Student: The target is a nicotinamidase-related amidase from Actinoplanes, possibly just one domain of it. Where does the antibody Fv sit?
Target sequence: MDALVLIDLQNWITRMPLSPRHGAEIAARCATLAADSRAAGVPVWFVRYLDGLGPGADPAAPRNRIVSGLEVRPDEPVVTKYGLGAFDGTPLAGRLRTAGVTHVVLAGIALSHGVGVTAREAAALGFRVTVLEDATTSLSAEGHRQAVQVLKGLVTVTSSASWGVSQVEHISEP
Starting Fv: VH: EVQLVESGGGLVQPGGSLRLSCAASGFTSSLYYTHWVRQAPGKGLEWVAGISGISGATYYADSVKGRFTISADTSKNTAYLQMNSLRAEDTAVYYCARDDFEGGDVETYWGQGTLVTVSS VL: DIQMTQSPSSLSASVGDRVTITCRASQDIDEFLAWYQQKPGKAPKLLISWADDLESGVPSRFSGSGSGTDFTLTISSLQPEDFATYYCQQSYLIPYTFGQGTKVEIK

Here is the predicted structure of the unmutated complex.
């Protein structure tokens, strides 16, 4: 079973000077992916990052909220991570397996950091892994390009359109 | 402790050029965004240009696109605004501002501003 | 570009009054809205980020609300030091546009 896993689409993270794509663009792309996944019966999972002490550790602080346009549903999991990877030190792997997930489809921020590390962790844990590169961004265009090259040797790196969760195949059919 | 200091403002004729500097001190983060905001006398704030301290990517408001160039010298911790083909409507106090993302939070710092007067 | 429209452009109020300033975005900007205070001859000072998150050291009489396109700054009990011009700014998409400002004068 496929699951769309969206990484770190939080207010402060999407505000950063990201490249090659602006954070608002990625948030909007991921909101579309989430909506299309829900319509196709593909579960949507969210991962958020909490950094340090004080406001950085408060999940209720506005800066740490997942961008409201993602429209996180009460029945959609939100897993908190405190480091780069979403699996290490979290219940994510166990929860995905209990839900019957075997294929992790990743998008979010940043491919050169949390998304990339998460992709490598998921592969090492035996999941099939697809990264939707056009639904990711990084801290720099060079770092992004390097992350793509490394990940292509380890997991499937493709586009939102090529994954086709929405209506591409279904719309074409009589 | 942290400080942004603008310099390079002055009087210039229409069609002339001027280069503003924004010297940053006391900052340790590599995750930041530097931008220029201007304010014409008696008017509101207008965002002008920005540069990523990470990637060097640059952005401009339509009102200055093609005439102004933002740049940075990371070895000097200084951002620049090269202003060419100046017009009377470019007369303003120019503020340097910096968004600093250290510690997973956004802190915004402002300089004191430097006055640019474009007058014949 | 996202246009930010503030209302009113100016107001006069007495010490102790509740003051409300509104800001409307020309498109959905989520919660990516800041409020600034500016006193004559000074750089702008950030009061509120993320529409409702009060910056450290800002008095609790200031509050913000809203999401999407409609946002509000409230001063619950106006003080003499609150005489200033207030600006909203969106940080959803570049260019990070400001509202035209609201001048608050104390009677």
């Amino acid at each position: 079973m496929d699951a769309l896993v969206l990484i770190d689409l939080q207010n402060w993270i999407t505000r950063m000077p990201l490249s090659p794509r602006h954070g608002a663009e990625i948030a909007a792309r991921c909101a579309t992916l989430a909506a299309d996944s829900r319509a196709a019966g593909v579960p949507v999972w969210f991962v958020r990052y909490l950094d340090g002490l004080g406001p950085g550790a408060d999940p209720a602080a506005p800066r740490n909220r997942i961008v409201s346009g993602l429209e996180v549903r009460p029945d959609e999991p939100v897993v908190t991570k405190y480091g780069l990877g979403a699996f290490d030190g979290t219940p994510l792997a166990g929860r995905l397996r209990t839900a019957g997930v075997t294929h992790v489809v990743l998008a979010g921020i940043a491919l050169s950091h949390g998304v990339g590390v998460t992709a490598r962790e998921a592969a090492a844990l035996g999941f099939r892994v697809t990264v939707l590169e056009d639904a990711t961004t990084s801290l720099s265009a060079e770092g992004h390009r390097q992350a793509v090259q490394v990940l292509k040797g380890l997991v499937t790196v493709t586009s939102s359109a090529s994954w086709g969760v929405s209506q591409v195949e279904h719309i074409s059919e009589p | 402790e942290v400080q942004l200091v603008e310099s390079g403002g002055g009087l210039v004729q229409p069609g002339g050029s001027l280069r503003l500097s924004c010297a940053a001190s006391g900052f340790t983060s590599s995750l930041y965004y530097t931008h220029w905001v201007r304010q014409a006398p008696g008017k509101g704030l207008e965002w002008v240009a920005g540069i990523s301290g990470i990637s060097g990517a640059t952005y401009y408001a339509d009102s200055v696109k093609g005439r102004f160039t933002i740049s940075a010298d990371t070895s000097k911790n200084t951002a620049y605004l090269q202003m060419n083909s100046l017009r009377a409507e470019d007369t303003a106090v120019y503020y340097c501002a910096r968004d600093d993302f250290e510690g997973g939070d956004v802190e915004t710092y402002w300089g004191q501003g430097t006055l640019v007067t474009v007058s014949s | 570009d996202i246009q930010m429209t503030q209302s009113p452009s100016s107001l006069s109020a007495s010490v102790g009054d509740r003051v409300t300033i509104t800001c409307r975005a020309s498109q959905d900007i989520d919660e990516f809205l800041a409020w600034y205070q500016q006193k004559p001859g000074k750089a702008p000072k950030l009061l509120i980020s993320w529409a409702d998150d009060l910056e450290s050291g800002v008095p609790s009489r200031f509050s913000g609300s809203g999401s999407g396109t409609d946002f509000t700054l409230t001063i619950s009990s106006l003080q003499p030091e609150d005489f200033a011009t207030y600006y909203c700014q969106q940080s959803y998409l570049i260019p990070y546009t400001f509202g035209q400002g609201t001048k608050v004068e104390i009677k």

Tutor: On a patch of helices and loops around target R15, taking in N11, W12, M16, P17, P62, R63, R65 and S68. Numbering is sequential along each chain, with HC and LC marking the antibody's heavy and light chains. Every structure and change in binding here comes from computation, not measurement.

Student: Compare the candidate carrying HC S52T, LC E31K and LC D53N with the starting design: which is predicted to bind more tightly?

Tutor: The starting design, by far; the candidate finds no reliable placement. LC E31 had a hydrogen bond to target N11 and a salt bridge with R65, which lysine could repel. LC D53 lay against target P62, and HC S52 grazed P17. Charge reversal is a plausible cause, but the three substitutions can't be separated.

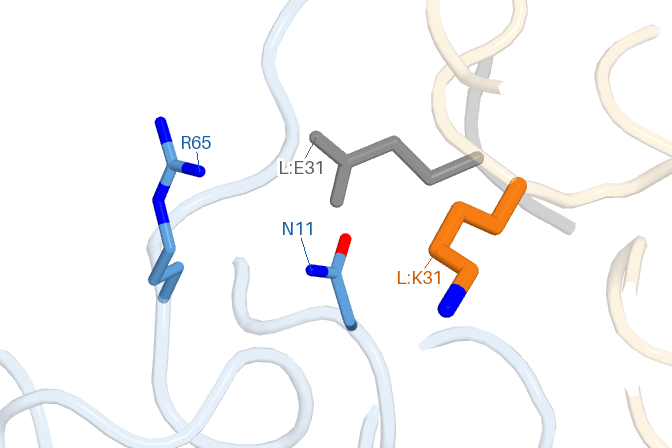
LC E31K near target N11 and R65, with the old side chain gray, the new one orange and target residues blue. These views use one predicted model apiece and draw its polar contacts as dashes; a bond that most other predictions lack is treated as absent in the text.

Student: How does a candidate with HC I54L, LC F32D and LC W50S fare?

Tutor: Far worse in the prediction, with no dependable pose. LC W50 spanned target N11, W12, R15, P62 and R63, while LC F32 covered T14, R15 and V67. Removing both rings probably hollows out the interface. HC I54L, beside target L139, is chemically milder.

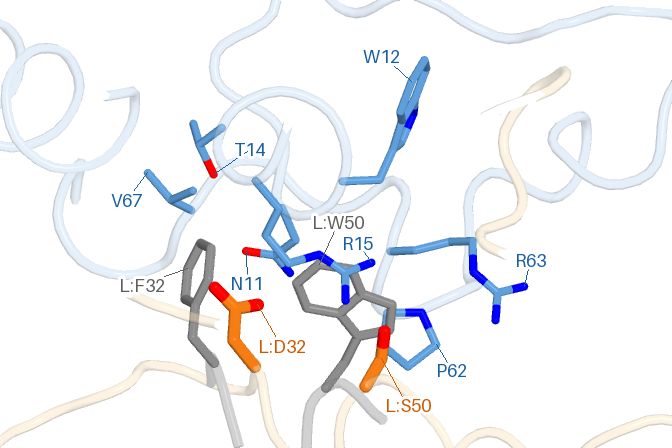
LC W50S and F32D amid target N11, W12, R15, P62, R63 and V67.

Student: Is binding preserved with HC S52E, HC I54V and LC D52H?

Tutor: No, predicted binding falls steeply, and the pose is again uncertain. LC D52H removes the acid that paired with target R65, HC S52E brings a long, charged side chain near P17, and HC I54V shortens the one touching L139. Any could contribute.

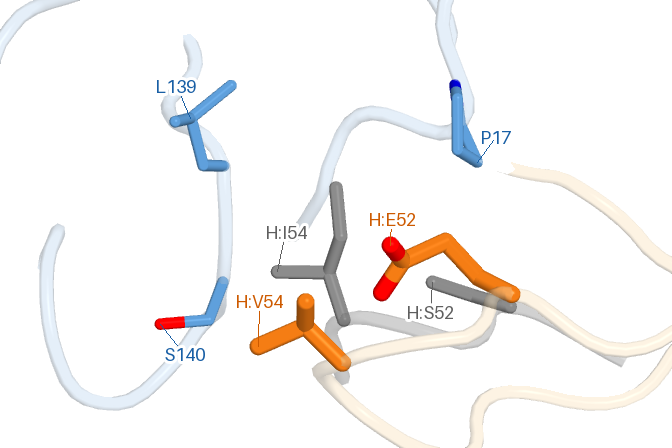
HC I54V and S52E, laid onto the earlier design's pose, with target P17, L139 and S140.

Student: Is weaker binding predicted for HC Y33W, HC G104S and LC E31Y?

Tutor: No, better binding is predicted, and this becomes the current lead. HC W33 keeps tyrosine's contact with target P17, reaches H22 and hydrogen-bonds to the R15 backbone. HC S104 retains its backbone bonds to target D51 and R63, adding a hydrogen bond to D51 and contact with W12. LC Y31 lies against target P62 and R65, hydrogen-bonding to the latter. Together these seem to outweigh the losses, which include both salt bridges to R65.

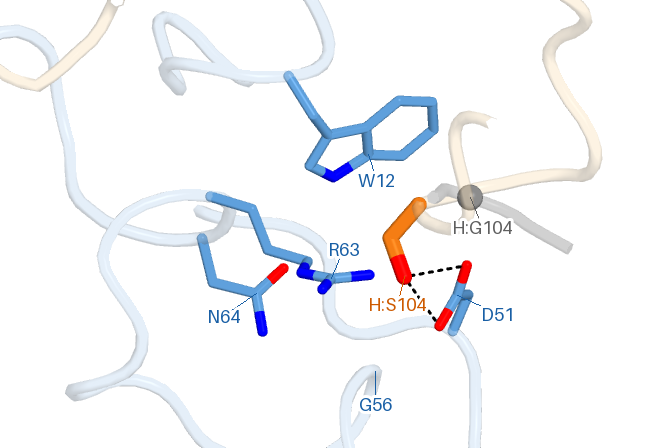
HC G104S beside target W12, D51 and R63.

Student: What happens if we go with HC D99K and LC Y31F?

Tutor: Predicted binding gets weaker. HC D99 formed a salt bridge with target R15, whereas lysine shares arginine's charge and makes no lasting contact. LC F31 still touches target P62 and R65, but has no hydroxyl to bond with R65. Either loss could matter.

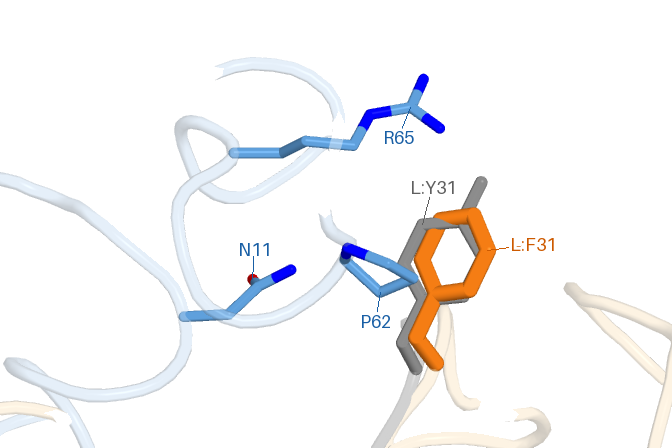
LC Y31F with target N11, P62 and R65.

Student: Which is expected to bind more tightly, the current lead or a candidate with LC F32W and D53I?

Tutor: The current lead, by a wide predicted margin; the candidate can't be placed reliably. In the lead, LC D53 forms a salt bridge with target R63, which isoleucine cannot do. Tryptophan may also be too bulky where LC F32 meets target N11 and R15.

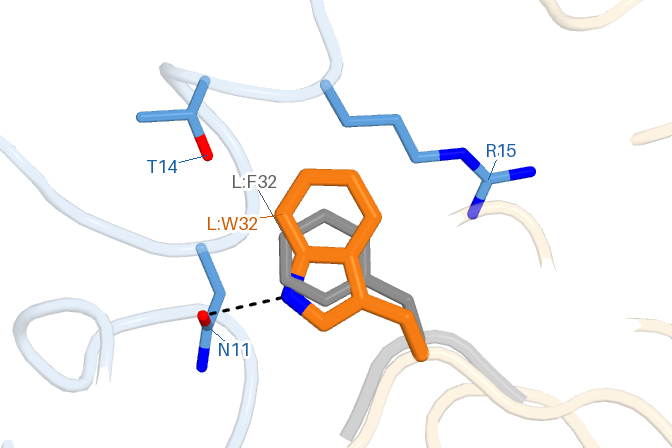
LC F32W near target N11, T14 and R15.

Student: How do HC A57D and LC D53E fare?

Tutor: Better, as modelled, so both enter the current lead. LC E53 keeps the salt bridge with target R63 and, perhaps through its extra reach, also bonds to that residue's backbone and rests against P62 and R63. HC 57 goes from no stable contact to brushing target L18 and S19.

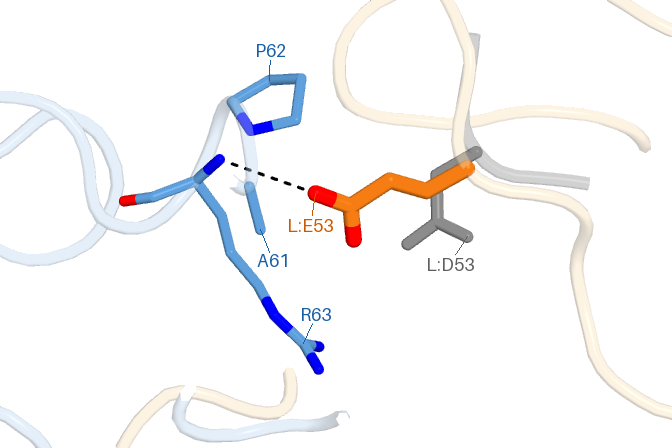
LC D53E alongside target A61, P62 and R63.

Student: Does binding hold up with HC F101M and LC Y92R?

Tutor: No, it's predicted to decline. HC M101 touches the same target residues as phenylalanine, R15, M16 and P17, and LC 92 loses only a light touch on A24. The contacts explain little, though a flat ring may fit better than flexible methionine, and added positive charge may be unwelcome among the target's arginines.

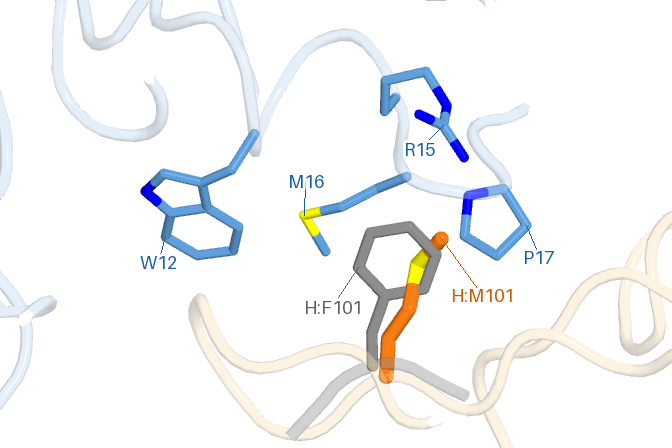
HC F101M against target R15, M16 and P17.

Student: Should we expect HC G53S, LC F32N and LC D52I to bind less well than the current lead?

Tutor: No, tighter binding is expected, and all three are carried forward. LC N32 trades the ring's contacts with target N11 and R15 for a hydrogen bond to N11. LC I52 touches target P62 as aspartate did, with a nonpolar surface that may suit proline better. HC 53 has no regular contact either way. Elsewhere, LC D28 gains a bond to target S68 and LC W50 gains contact with P62, while LC E53 loses some contact with R63, so the credit is hard to assign.

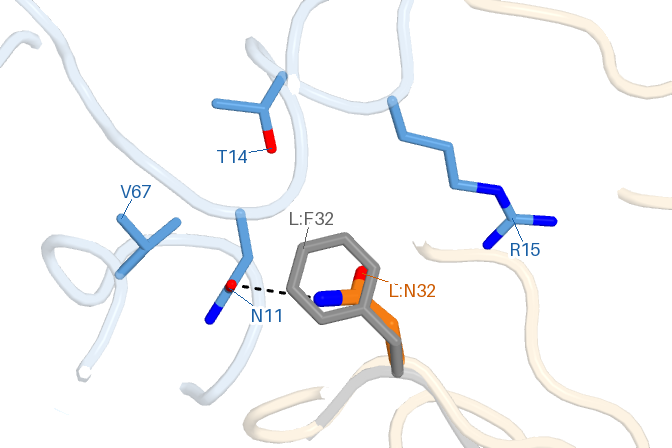
LC F32N with target N11, T14, R15 and V67.

Student: And what happens with HC S52A and D99E?

Tutor: Predicted binding improves, making this the current lead. HC E99 keeps the salt bridge with target R15, and its longer side chain now lies against that arginine too. LC S91 also gains a hydrogen bond to it. HC A52 skims target P17 just as serine did, so a closer fit around R15 is the likelier explanation.

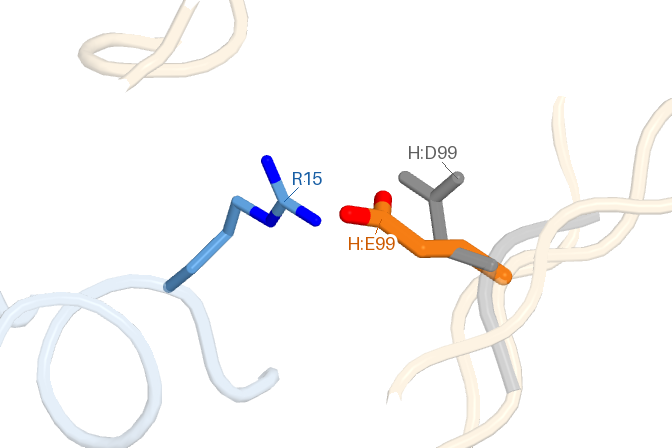
HC D99E next to target R15.

Student: Compare HC T34M, LC Y92L and LC I94F with the current lead: which is predicted to bind more tightly?

Tutor: Neither; they look equivalent in the prediction, and the lead stays. LC L92 only brushes target H22 and A24, where tyrosine rested on A24. LC 94 grazes target H22 either way, and HC 34 has no consistent contact. These positions seem peripheral.

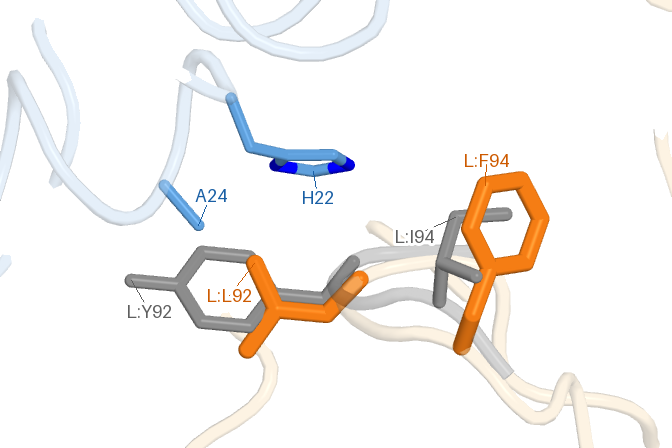
LC Y92L and I94F near target H22 and A24.

Student: How does the candidate with HC G103R, LC D30Y and LC S91R fare?

Tutor: Its predicted binding is worse. HC R103, replacing a glycine that hardly met the target, gains a salt bridge with D51. But LC Y30 gives up hydrogen bonds to target S68 for simple contact with V67, S68 and G69, and LC R91 replaces a hydrogen bond to R15 with a nearby like charge. Those costs, plus bonds lost from HC S104 and LC D28, apparently dominate.

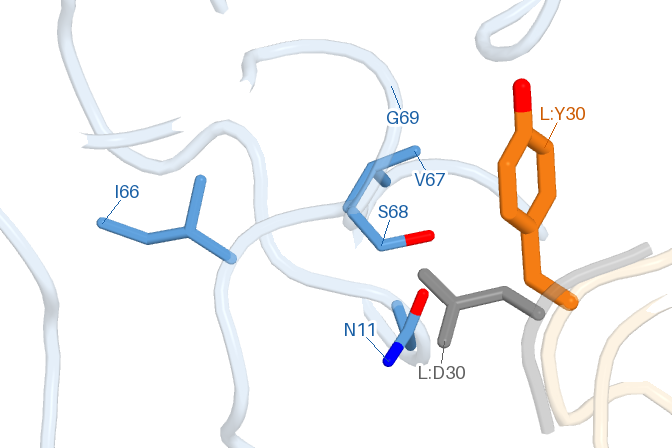
LC D30Y by target V67, S68 and G69.

Student: Is binding preserved with HC L31D, HC S104G and LC D30N?

Tutor: No, it's reduced in the model. HC L31 nestled against target M16, P17 and L139, a nonpolar patch that aspartate scarcely reaches. HC G104 loses the bonds to target D51 and R63 and only grazes W12. LC N30 keeps the hydrogen bonds to target S68, which points suspicion toward the HC substitutions.

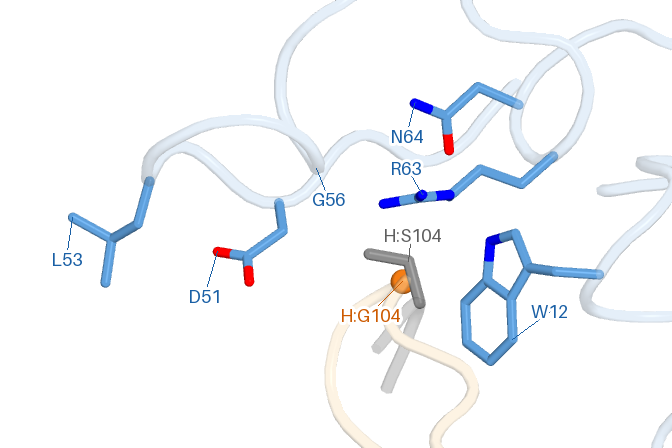
HC S104G with target W12, D51 and R63.

Student: Is weaker binding expected with LC I52V and S91Q?

Tutor: No, comparable binding is expected, and the lead is unchanged. LC Q91 touches and hydrogen-bonds to target R15 as serine does, suggesting room for a longer neutral side chain. LC V52 meets target P62 more lightly than isoleucine, at no evident cost.

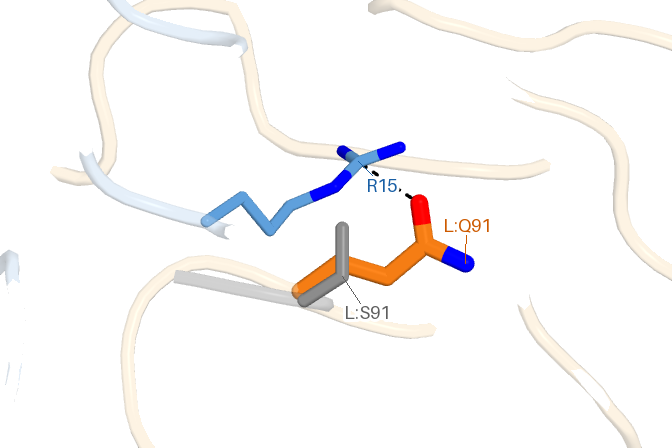
LC S91Q beside target R15.

Student: Which design is best overall?

Tutor: The one combining HC Y33W, S52A, G53S, A57D, D99E and G104S with LC E31Y, F32N, D52I and D53E. It is predicted to bind far better than the start, with a confidently modelled interface.
Final Fv: VH: EVQLVESGGGLVQPGGSLRLSCAASGFTSSLYWTHWVRQAPGKGLEWVAGIASISGDTYYADSVKGRFTISADTSKNTAYLQMNSLRAEDTAVYYCAREDFEGSDVETYWGQGTLVTVSS VL: DIQMTQSPSSLSASVGDRVTITCRASQDIDYNLAWYQQKPGKAPKLLISWAIELESGVPSRFSGSGSGTDFTLTISSLQPEDFATYYCQQSYLIPYTFGQGTKVEIK

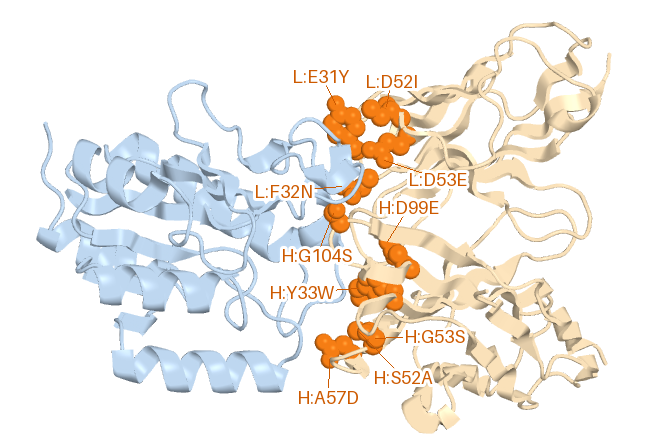
The whole final complex, with the target pale blue, the binder pale orange and side chains that differ from the start as orange spheres.

Student: So what does this target want from a binder?

Tutor: The predictions favor surrounding target R15 with an acid at HC 99, a neutral hydrogen-bonding side chain at LC 91, and the rings of HC W33, HC F101 and LC W50. They favor glutamate at LC 53 for target R63, tyrosine at LC 31 for P62 and R65, and leucine at HC 31 for the M16, P17 and L139 patch. Small polar side chains suit HC 104, LC 32 and LC 30, facing target D51, N11 and S68 respectively.

They disfavor positive charge near the target's arginines, losing the acids at HC 99 or LC 53, stripping away LC W50, and putting charge against the nonpolar patch. Since the substitutions always come in groups, each of these preferences is an inference.